# Antibody mutations against a GNAT family acetyltransferase

The target is an acetyltransferase (GNAT) family protein from Sphingomonadaceae: MEIRLAQPNEYKTIAAIWYESASLMDGGAPALDDPRTLLDRISIENGWCLNVAVVDGHIVGLLATIPEQGILDQLFVAPDAQRQGIGAALLDEAKRQLATGFTLRTPVTNAAGHRFYERHGLRVVEDTAHPITGAAVRCFGWKQ

The starting antibody Fv, numbered sequentially along each chain: VH: EVQLVESGGGLVQPGGSLRLSCAASGFTVDDYYIHWVRQAPGKGLEWVGWINANDGRTDYADSVKGRFTISADTSKNTAYLQMNSLRAEDTAVYYCARSYGFFNYWGQGTLVTVSS VL: DIQMTQSPSSLSASVGDRVTITCRASQDVYFNLAWYQQKPGKAPKLLIYSDDTLESGVPSRFSGSGSGTDFTLTISSLQPEDFATYYCQQYLNGRYTFGQGTKVEIK

The predicted pose of the binder on its target:
């Protein structure tokens, strides 16, 4: 398994993984009706550091961080690529990039995500409303 | 090396049953969805179904739903296709495949002939 | 399920020809489009996934284009080993459908 920066010719594959994985998350993700919206977000300069996980020459996961803000913005693994430690590897890359600490938001309904983050050393900071969608989110924090 | 090897094909009468096996090597079946895809003689490809061997979830094409069952034995690294109430239109070469949404590894196929 | 319609059903071409095969989905497949090559008596081989991403080890004369519902596989200069049947396939939301296939034959 290789973790590396995404290349622009991979953004369609990344958007497809993001859309499918977010759609299957407990409670779903708001505003994910069209993967082309996700492609536009990936393609627009937004302060992201975008990495991919590669297994057998294929992208199977994505990590988007905003290092200037100490934020893990997106972490998704392809539904078909389970039980290979891909989520943990992407989270370890986030810890490497954001060594002083970071925060993330996930829907309060995302029970599997909550267990995953807690298992990997993140703690709940607060529950609040998503600044764009108004949906209830749980904020996690990590510090070395 | 990733390999998938189908077996269990043969001649069966209409209404009969047959079980196909897909033996995997070079990877663990519970790390991937395993699919069955069939091809009738001289015809195109038709997806049959998949199993997630990790949690046992399956899905099937409408043409086989209720008659075919996909299972896996992770201790043998093998997936199975149980075919019941077979019809002449089920005559095909049956492939198993490994997926990341698309099928990048395929077995060689096994022929099932449903005929009186 | 999403229907996939290929055109043409067959074509005849000479070595060196530029070949185009089209595929239309009954609804948007959102980057979940693959192309396969199949030779007689063999399993299919993946050529392209995510609409236009070339699988490793596939020659650069193969390319995919299109989006949404309309897709094209192009072989820029046909080689003797390219005479085969080609299939498009959608893989959106854990459901899978193939086009009916396009047979590419020697003229």
């Amino acid at each position: 398994m290789e973790i590396r920066l995404a290349q622009p010719n991979e953004y369609k594959t990344i958007a497809a993984i993001w859309y499918e994985s977010a759609s299957l998350m407990d409670g779903g993700a708001p505003a994910l009706d069209d993967p082309r919206t996700l492609l536009d977000r990936i393609s627009i300069e937004n302060g992201w550091c975008l990495n991919v996980a590669v297994v057998d020459g294929h992208i199977v996961g994505l990590l988007a961080t905003i290092p200037e803000q100490g934020i893990l913005d997106q972490l998704f693994v392809a539904p078909d690529a389970q039980r290979q430690g891909i989520g943990a590897a992407l989270l370890d890359e986030a810890k490497r990039q954001l060594a002083t600490g970071f925060t993330l938001r996930t829907p309060v309904t995302n029970a599997a995500g909550h267990r995953f983050y807690e298992r990997h050393g993140l703690r709940v900071v607060e529950d609040t409303a998503h600044p764009i969608t108004g949906a209830a989110v749980r904020c996690f924090g990590w510090k070395q | 090396e990733v390999q998938l090897v189908e077996s269990g094909g043969g001649l069966v009468q209409p209404g009969g049953s047959l079980r196909l096996s897909c033996a995997a090597s070079g990877f663990t079946v519970d790390d991937y969805y395993i699919h069955w895809v069939r091809q009738a003689p001289g015809k195109g490809l038709e997806w049959v179904g998949w199993i997630n061997a990790n949690d046992g979830r399956t899905d099937y094409a409408d043409s086989v739903k209720g008659r075919f069952t996909i299972s896996a034995d992770t201790s043998k690294n093998t997936a199975y296709l149980q075919m019941n109430s077979l019809r002449a239109e089920d005559t095909a070469v049956y492939y198993c495949a490994r997926s990341y949404g698309f099928f990048n590894y395929w077995g060689q196929g096994t022929l099932v002939t449903v005929s009186s | 399920d999403i229907q996939m319609t290929q055109s043409p059903s067959s074509l005849s071409a000479s070595v060196g020809d530029r070949v185009t095969i089209t595929c239309r989905a009954s609804q948007d497949v959102y980057f979940n489009l693959a192309w396969y090559q199949q030779k007689p008596g063999k399993a299919p081989k993946l050529l392209i996934y995510s609409d236009d991403t070339l699988e490793s080890g596939v020659p650069s004369r193969f390319s995919g284009s299109g989006s949404g519902t309309d897709f094209t596989l192009t072989i820029s200069s046909l080689q003797p080993e390219d005479f085969a049947t080609y299939y498009c396939q959608q893989y959106l939301n854990g459901r899978y459908t193939f086009g009916q296939g396009t047979k590419v034959e020697i003229k």

All structures and binding effects here are computed, not measured.

## CDR-L1 and the heavy-chain loops

L:F31 in the light chain's CDR-L1 packs against target helix residues K12, A15, P35, R36 and L39, while L:N93 grazes Y19 and E20. True or false: L:F31M + L:N93Q changes predicted binding very little. False; it deteriorates sharply, and the parent sequence stays. No reliable complex emerges, though a flexible methionine may fill this patch less well than a flat ring.

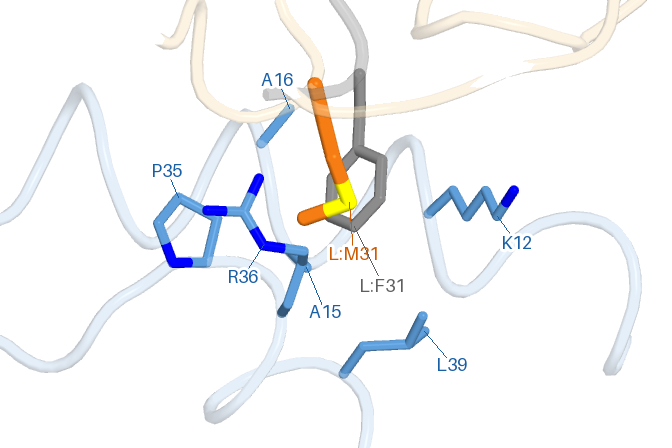
L:F31M near target K12, A15, P35 and L39, with the old side chain gray, the new one orange and target residues blue. Only one of the repeated predictions is pictured each time, with dashes for its possible hydrogen bonds; a bond that most other predictions lack is treated as absent in the text.

In the heavy chain's CDR-H1, H:Y32 hydrogen-bonds to target D56 and H:Y33 rests against D80. Is H:Y32T + H:Y33A a neutral change? Yes, it is predicted to be, so the parent sequence stands. Threonine only brushes D80, but alanine packs there and adds a backbone-to-backbone hydrogen bond, perhaps offsetting the losses.

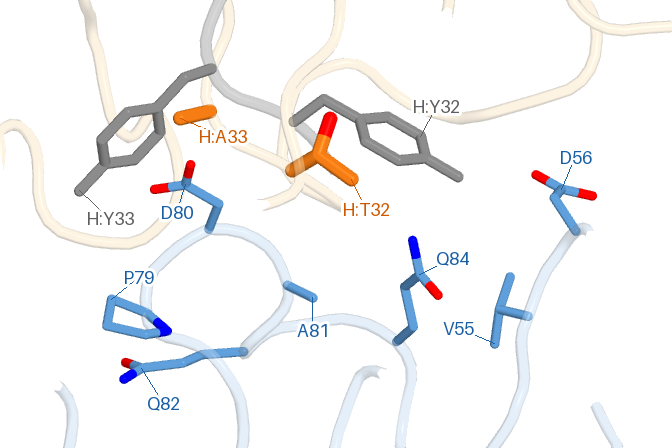
H:Y32T + H:Y33A near target D56 and D80.

In CDR-H3, H:R98 forms a salt bridge with target D56 and H:N104 lies against H58. Which direction does predicted binding move with H:R98L + H:N104G? Nowhere; it stays about flat, and neither mutation is kept. Both positions lose contact, and H:N54 loses its hydrogen bond to R83. H:Y100 gains one to D56, which may compensate.

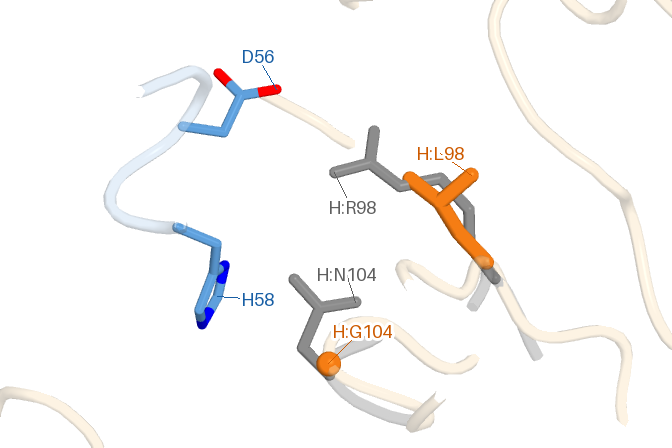
H:R98L + H:N104G near target D56 and H58.

H:F102 packs against target H58, and L:F31 against the helices. What consequence does H:F102S + L:F31L have? Predicted binding becomes much weaker, and the mutant is dropped. It has no dependable modelled position, plausibly because two aromatic packing surfaces disappear together.

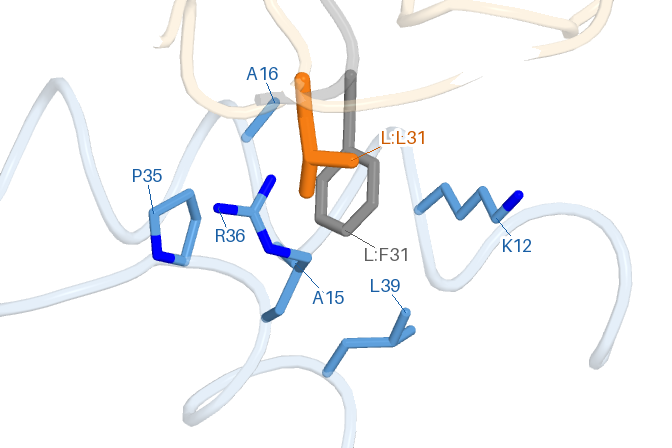
L:F31L near target K12, A15, P35 and L39.

H:D30 pairs with the charge of target R83, and L:Y30 lies against P35 and R36. True or false: H:D30Y + L:Y30W barely alters predicted binding. False; it falls steeply, and the parent sequence remains. The complex is too uncertain to interpret, though tryptophan could be too bulky beside P35.

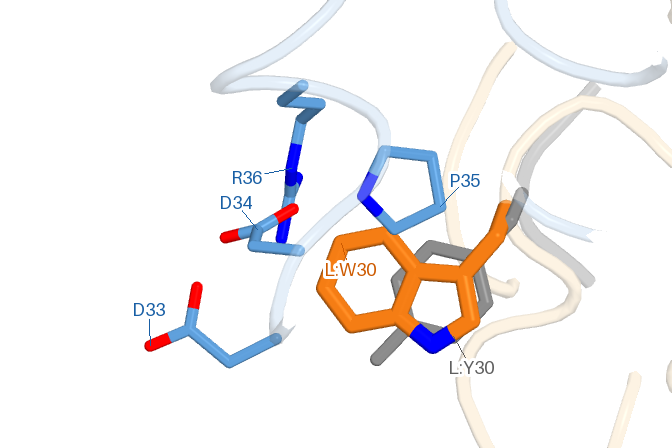
L:Y30W near target D34, P35 and R36.

H:Y32 hydrogen-bonds to target D56, and H:N104 contacts H58. Is H:Y32F + H:N104T neutral? No, it is predicted to be beneficial, and this mutant becomes the parent sequence. Phenylalanine lacks the bonding hydroxyl and lightly touches V55, D56, D80 and Q84, while threonine keeps the H58 packing. These contacts do not explain the gain.

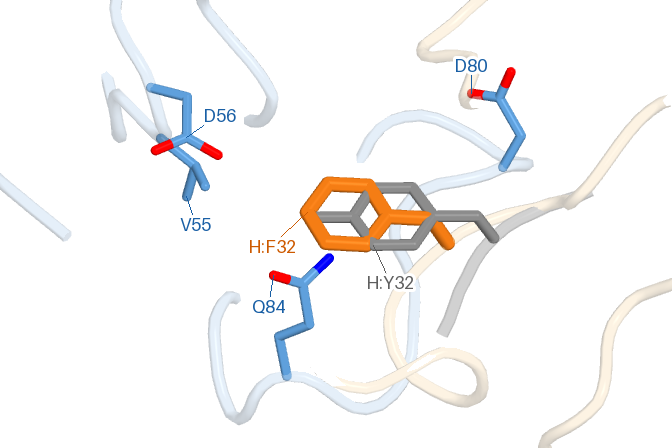
H:Y32F near target V55, D56, D80 and Q84.

## Light-chain contacts with K12 and R36

L:F31 packs against target K12 and its neighbors, and L:D52 in CDR-L2 forms a salt bridge with that lysine. Which way does predicted binding move with L:F31L + L:D52S? Far downward, so both are discarded. No credible complex forms; losing ring and charge together may leave K12 poorly held.

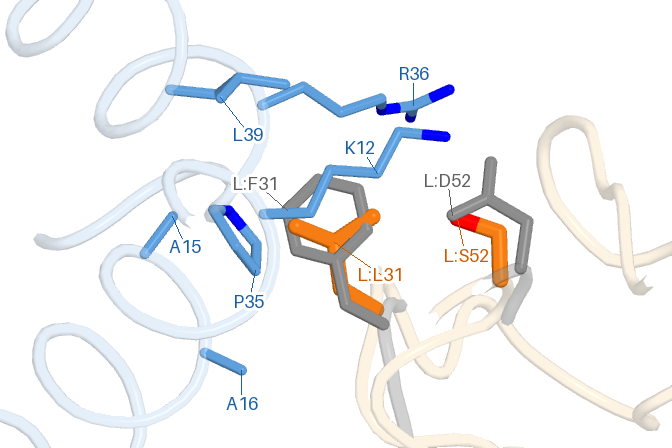
L:F31L + L:D52S around target K12, A15 and P35.

L:D28 makes a salt bridge with target R36, which L:F31 also touches. What does L:D28L + L:F31M do to predicted binding? It becomes much weaker, and the parent sequence holds. Methionine still reaches K12, A15, P35 and L39, but neither new residue holds R36. That loss may outweigh new contacts from H:Y33 to D80 and L:L92 to Y19.

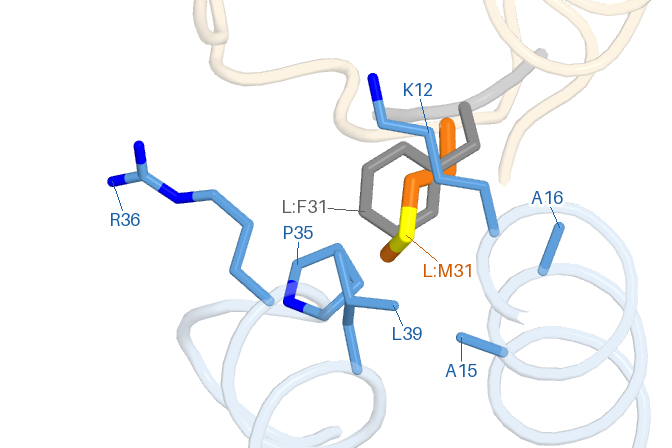
L:F31M near target K12, P35, R36 and L39.

## Heavy-chain contacts around D80

H:D31 packs against target Q84 and bonds to it through the backbone, while H:S99 hydrogen-bonds to D80 in the same target loop. True or false: H:D31I + H:S99A has little effect on predicted binding. False; it deteriorates, and neither mutation is kept. Isoleucine retains only the packing and alanine hardly reaches D80, so the lost hydrogen bonds are a likely cause.

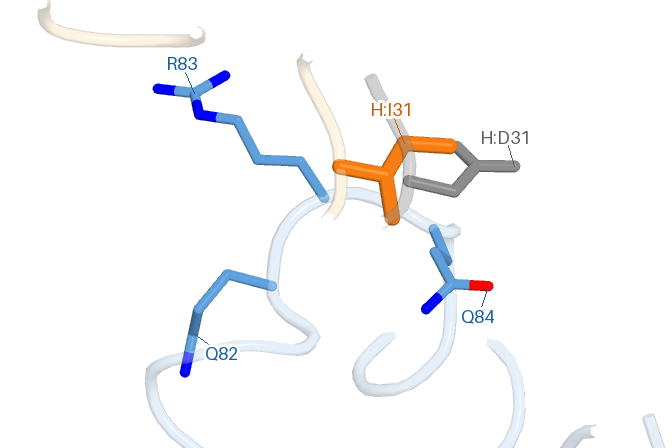
H:D31I near target R83 and Q84.

H:R98 pairs with target D56, and H:S99 bonds to D80. Is H:R98T + H:S99D neutral? No, it is predicted to be detrimental, leaving the parent sequence in place. Threonine makes no lasting contact, aspartate bonds to H58 instead, and the bond from H:N54 to R83 disappears. Since losing H:R98 was tolerated earlier, suspicion falls on replacing the serine, here with a charge that D80 could repel.

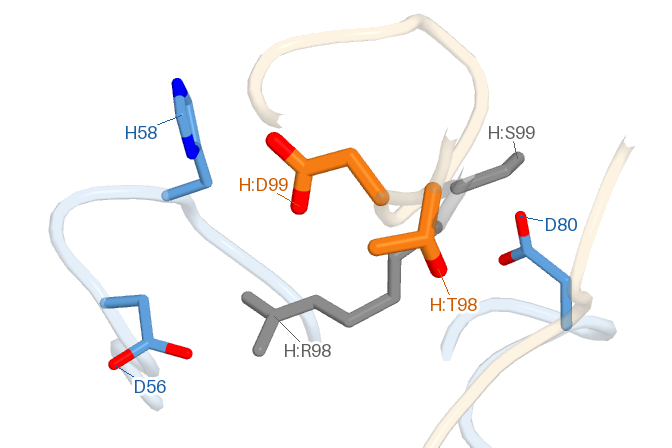
H:R98T + H:S99D near target D56, H58 and D80.

## Light-chain contacts with T13 and P35

L:Y30 rests on target P35 and R36, while L:S50 in CDR-L2 packs against and hydrogen-bonds to T13. Where does predicted binding go with L:Y30W + L:S50N? Steeply downward, and the mutant is set aside. Its placement is unreliable, but both residues grow, so crowding is possible.

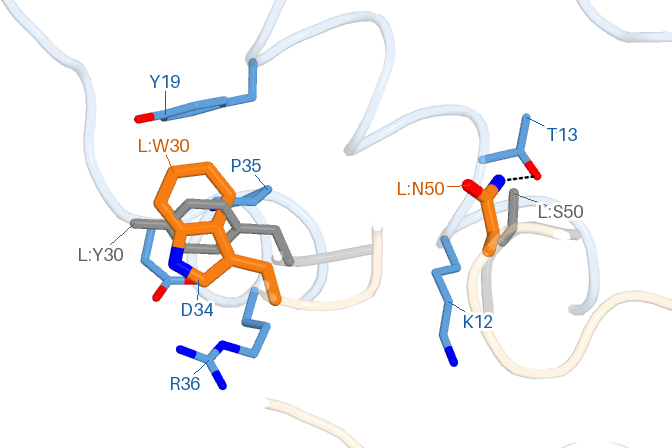
L:Y30W + L:S50N near target T13, P35 and R36.

L:D28 pairs with target R36, and L:S50 bonds to T13. What follows from L:D28Y + L:S50V? Predicted binding becomes far weaker, and the parent sequence is unchanged. No trustworthy complex results, perhaps because tyrosine lacks the charge and valine the hydroxyl that these contacts use.

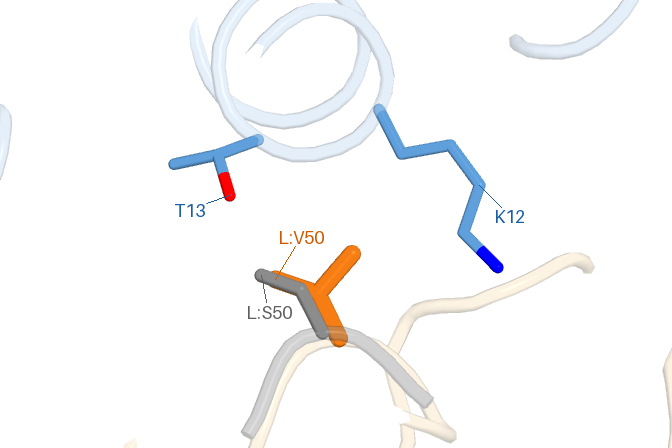
L:S50V near target K12 and T13.

## The P79–R83 loop and the E20 helix

H:Y33 packs against target D80, and H:G101 bonds to it through the backbone. True or false: H:Y33W + H:G101S leaves predicted binding much the same. False; it improves, and both mutations join the parent sequence. Serine preserves the backbone bond, while tryptophan covers P79 as well as D80. The broader ring may help, though it is not tested alone.

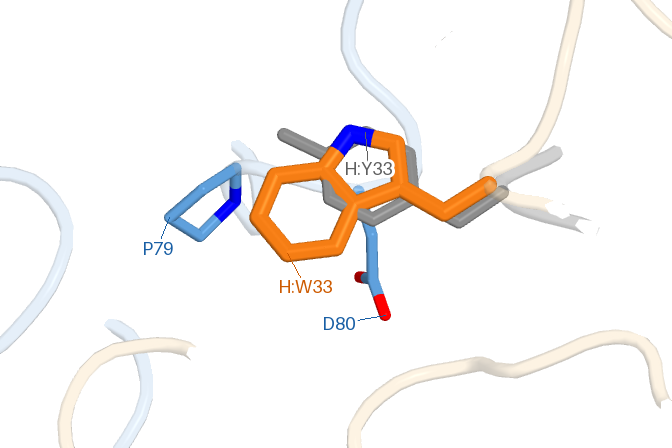
H:Y33W near target P79 and D80.

L:N32 in CDR-L1 only skims target A16, and L:G94 in CDR-L3 scarcely meets E20. Is L:N32M + L:G94R neutral? No, it is predicted to be strongly beneficial, and becomes the parent sequence. Methionine packs against A16, Y19, E20 and P35; arginine forms a salt bridge with E20 and lies against L24 and P79. L:N93 gains a backbone bond to E20, L:D51 pairs with K12, and L:F31 trades R36 for A16. Together, the longer side chains probably fill underused space and complement the charge of E20.

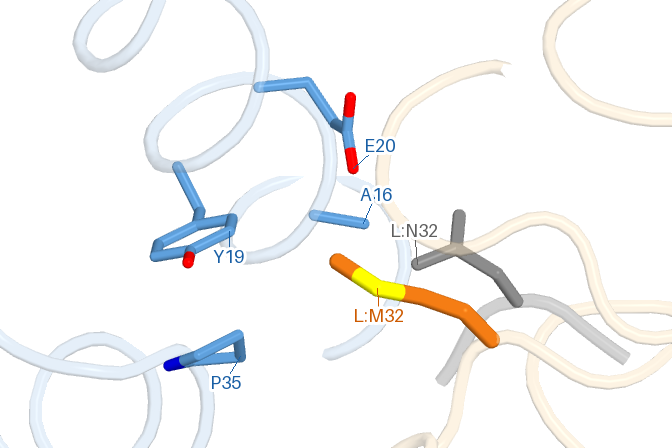
L:N32M near target A16, Y19, E20 and P35.

H:S101 bonds to target D80 through the backbone, and H:T104 packs against H58. Which direction does predicted binding take with H:S101N + H:T104S? Neither; it stays about level, so the parent sequence is retained. Asparagine keeps the backbone bond and adds a hydrogen bond to E20, while serine barely reaches H58. Gain and loss may cancel.

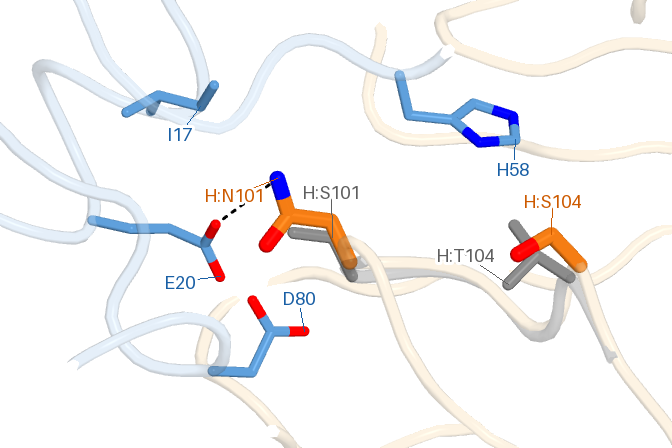
H:S101N + H:T104S near target E20, H58 and D80.

H:D30 now only grazes target R83, while H:N54 in CDR-H2 hydrogen-bonds to it. What consequence does H:D30S + H:N54Y have? Essentially none is predicted, and neither mutation is kept. Serine loses contact, while tyrosine maintains the bond and adds packing, suggesting a tolerant edge of the interface.

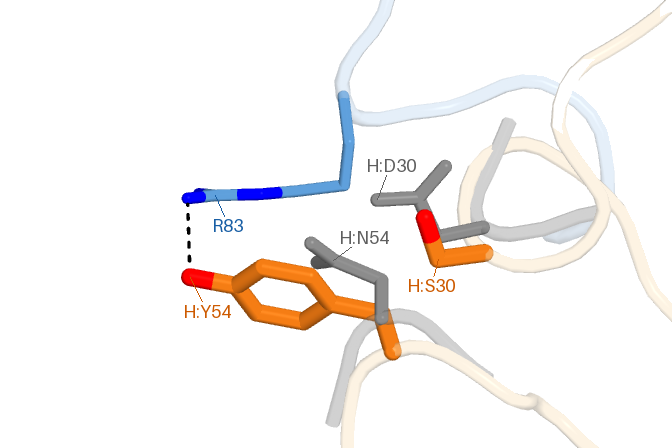
H:D30S + H:N54Y near target R83.

## What this target wants

The best design, predicted to bind far better than the start, carries H:Y32F + H:Y33W + H:G101S + H:N104T + L:N32M + L:G94R: VH: EVQLVESGGGLVQPGGSLRLSCAASGFTVDDFWIHWVRQAPGKGLEWVGWINANDGRTDYADSVKGRFTISADTSKNTAYLQMNSLRAEDTAVYYCARSYSFFTYWGQGTLVTVSS VL: DIQMTQSPSSLSASVGDRVTITCRASQDVYFMLAWYQQKPGKAPKLLIYSDDTLESGVPSRFSGSGSGTDFTLTISSLQPEDFATYYCQQYLNRRYTFGQGTKVEIK

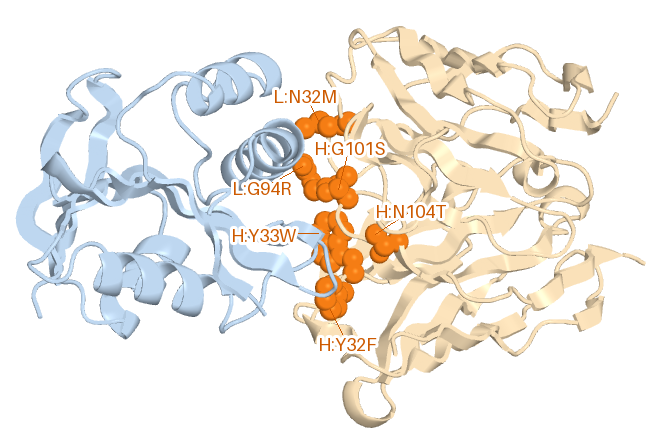
The final complex, with the target pale blue, the binder pale orange and side chains that differ from the start as orange spheres.

Mutations come in pairs throughout, so individual roles are inferred. Against the target's helices, the predictions favor aromatic L:Y30 and L:F31 around P35, acidic L:D28 at R36, acidic L:D51 and L:D52 at K12, and a small hydroxyl, L:S50, at T13. The largest predicted gain pairs a long hydrophobic side chain at L:32, over A16 and Y19, with a positive one at L:94, facing E20.

On the heavy chain, the predictions favor a broad ring at H:33 over P79 and D80, hydrogen bonds to D80 from H:S99 and the H:101 backbone, and packing on H58 from H:Y100 and H:F102. The kept H:F32 and H:T104 help as a pair for unclear reasons, and contacts with D56 and R83 look more adaptable.

The predictions argue against replacing L:F31, L:D28 or L:S50, or enlarging L:Y30 to tryptophan: every such mutant fares far worse. Giving up the hydroxyl of H:S99 also appears costly, though less so.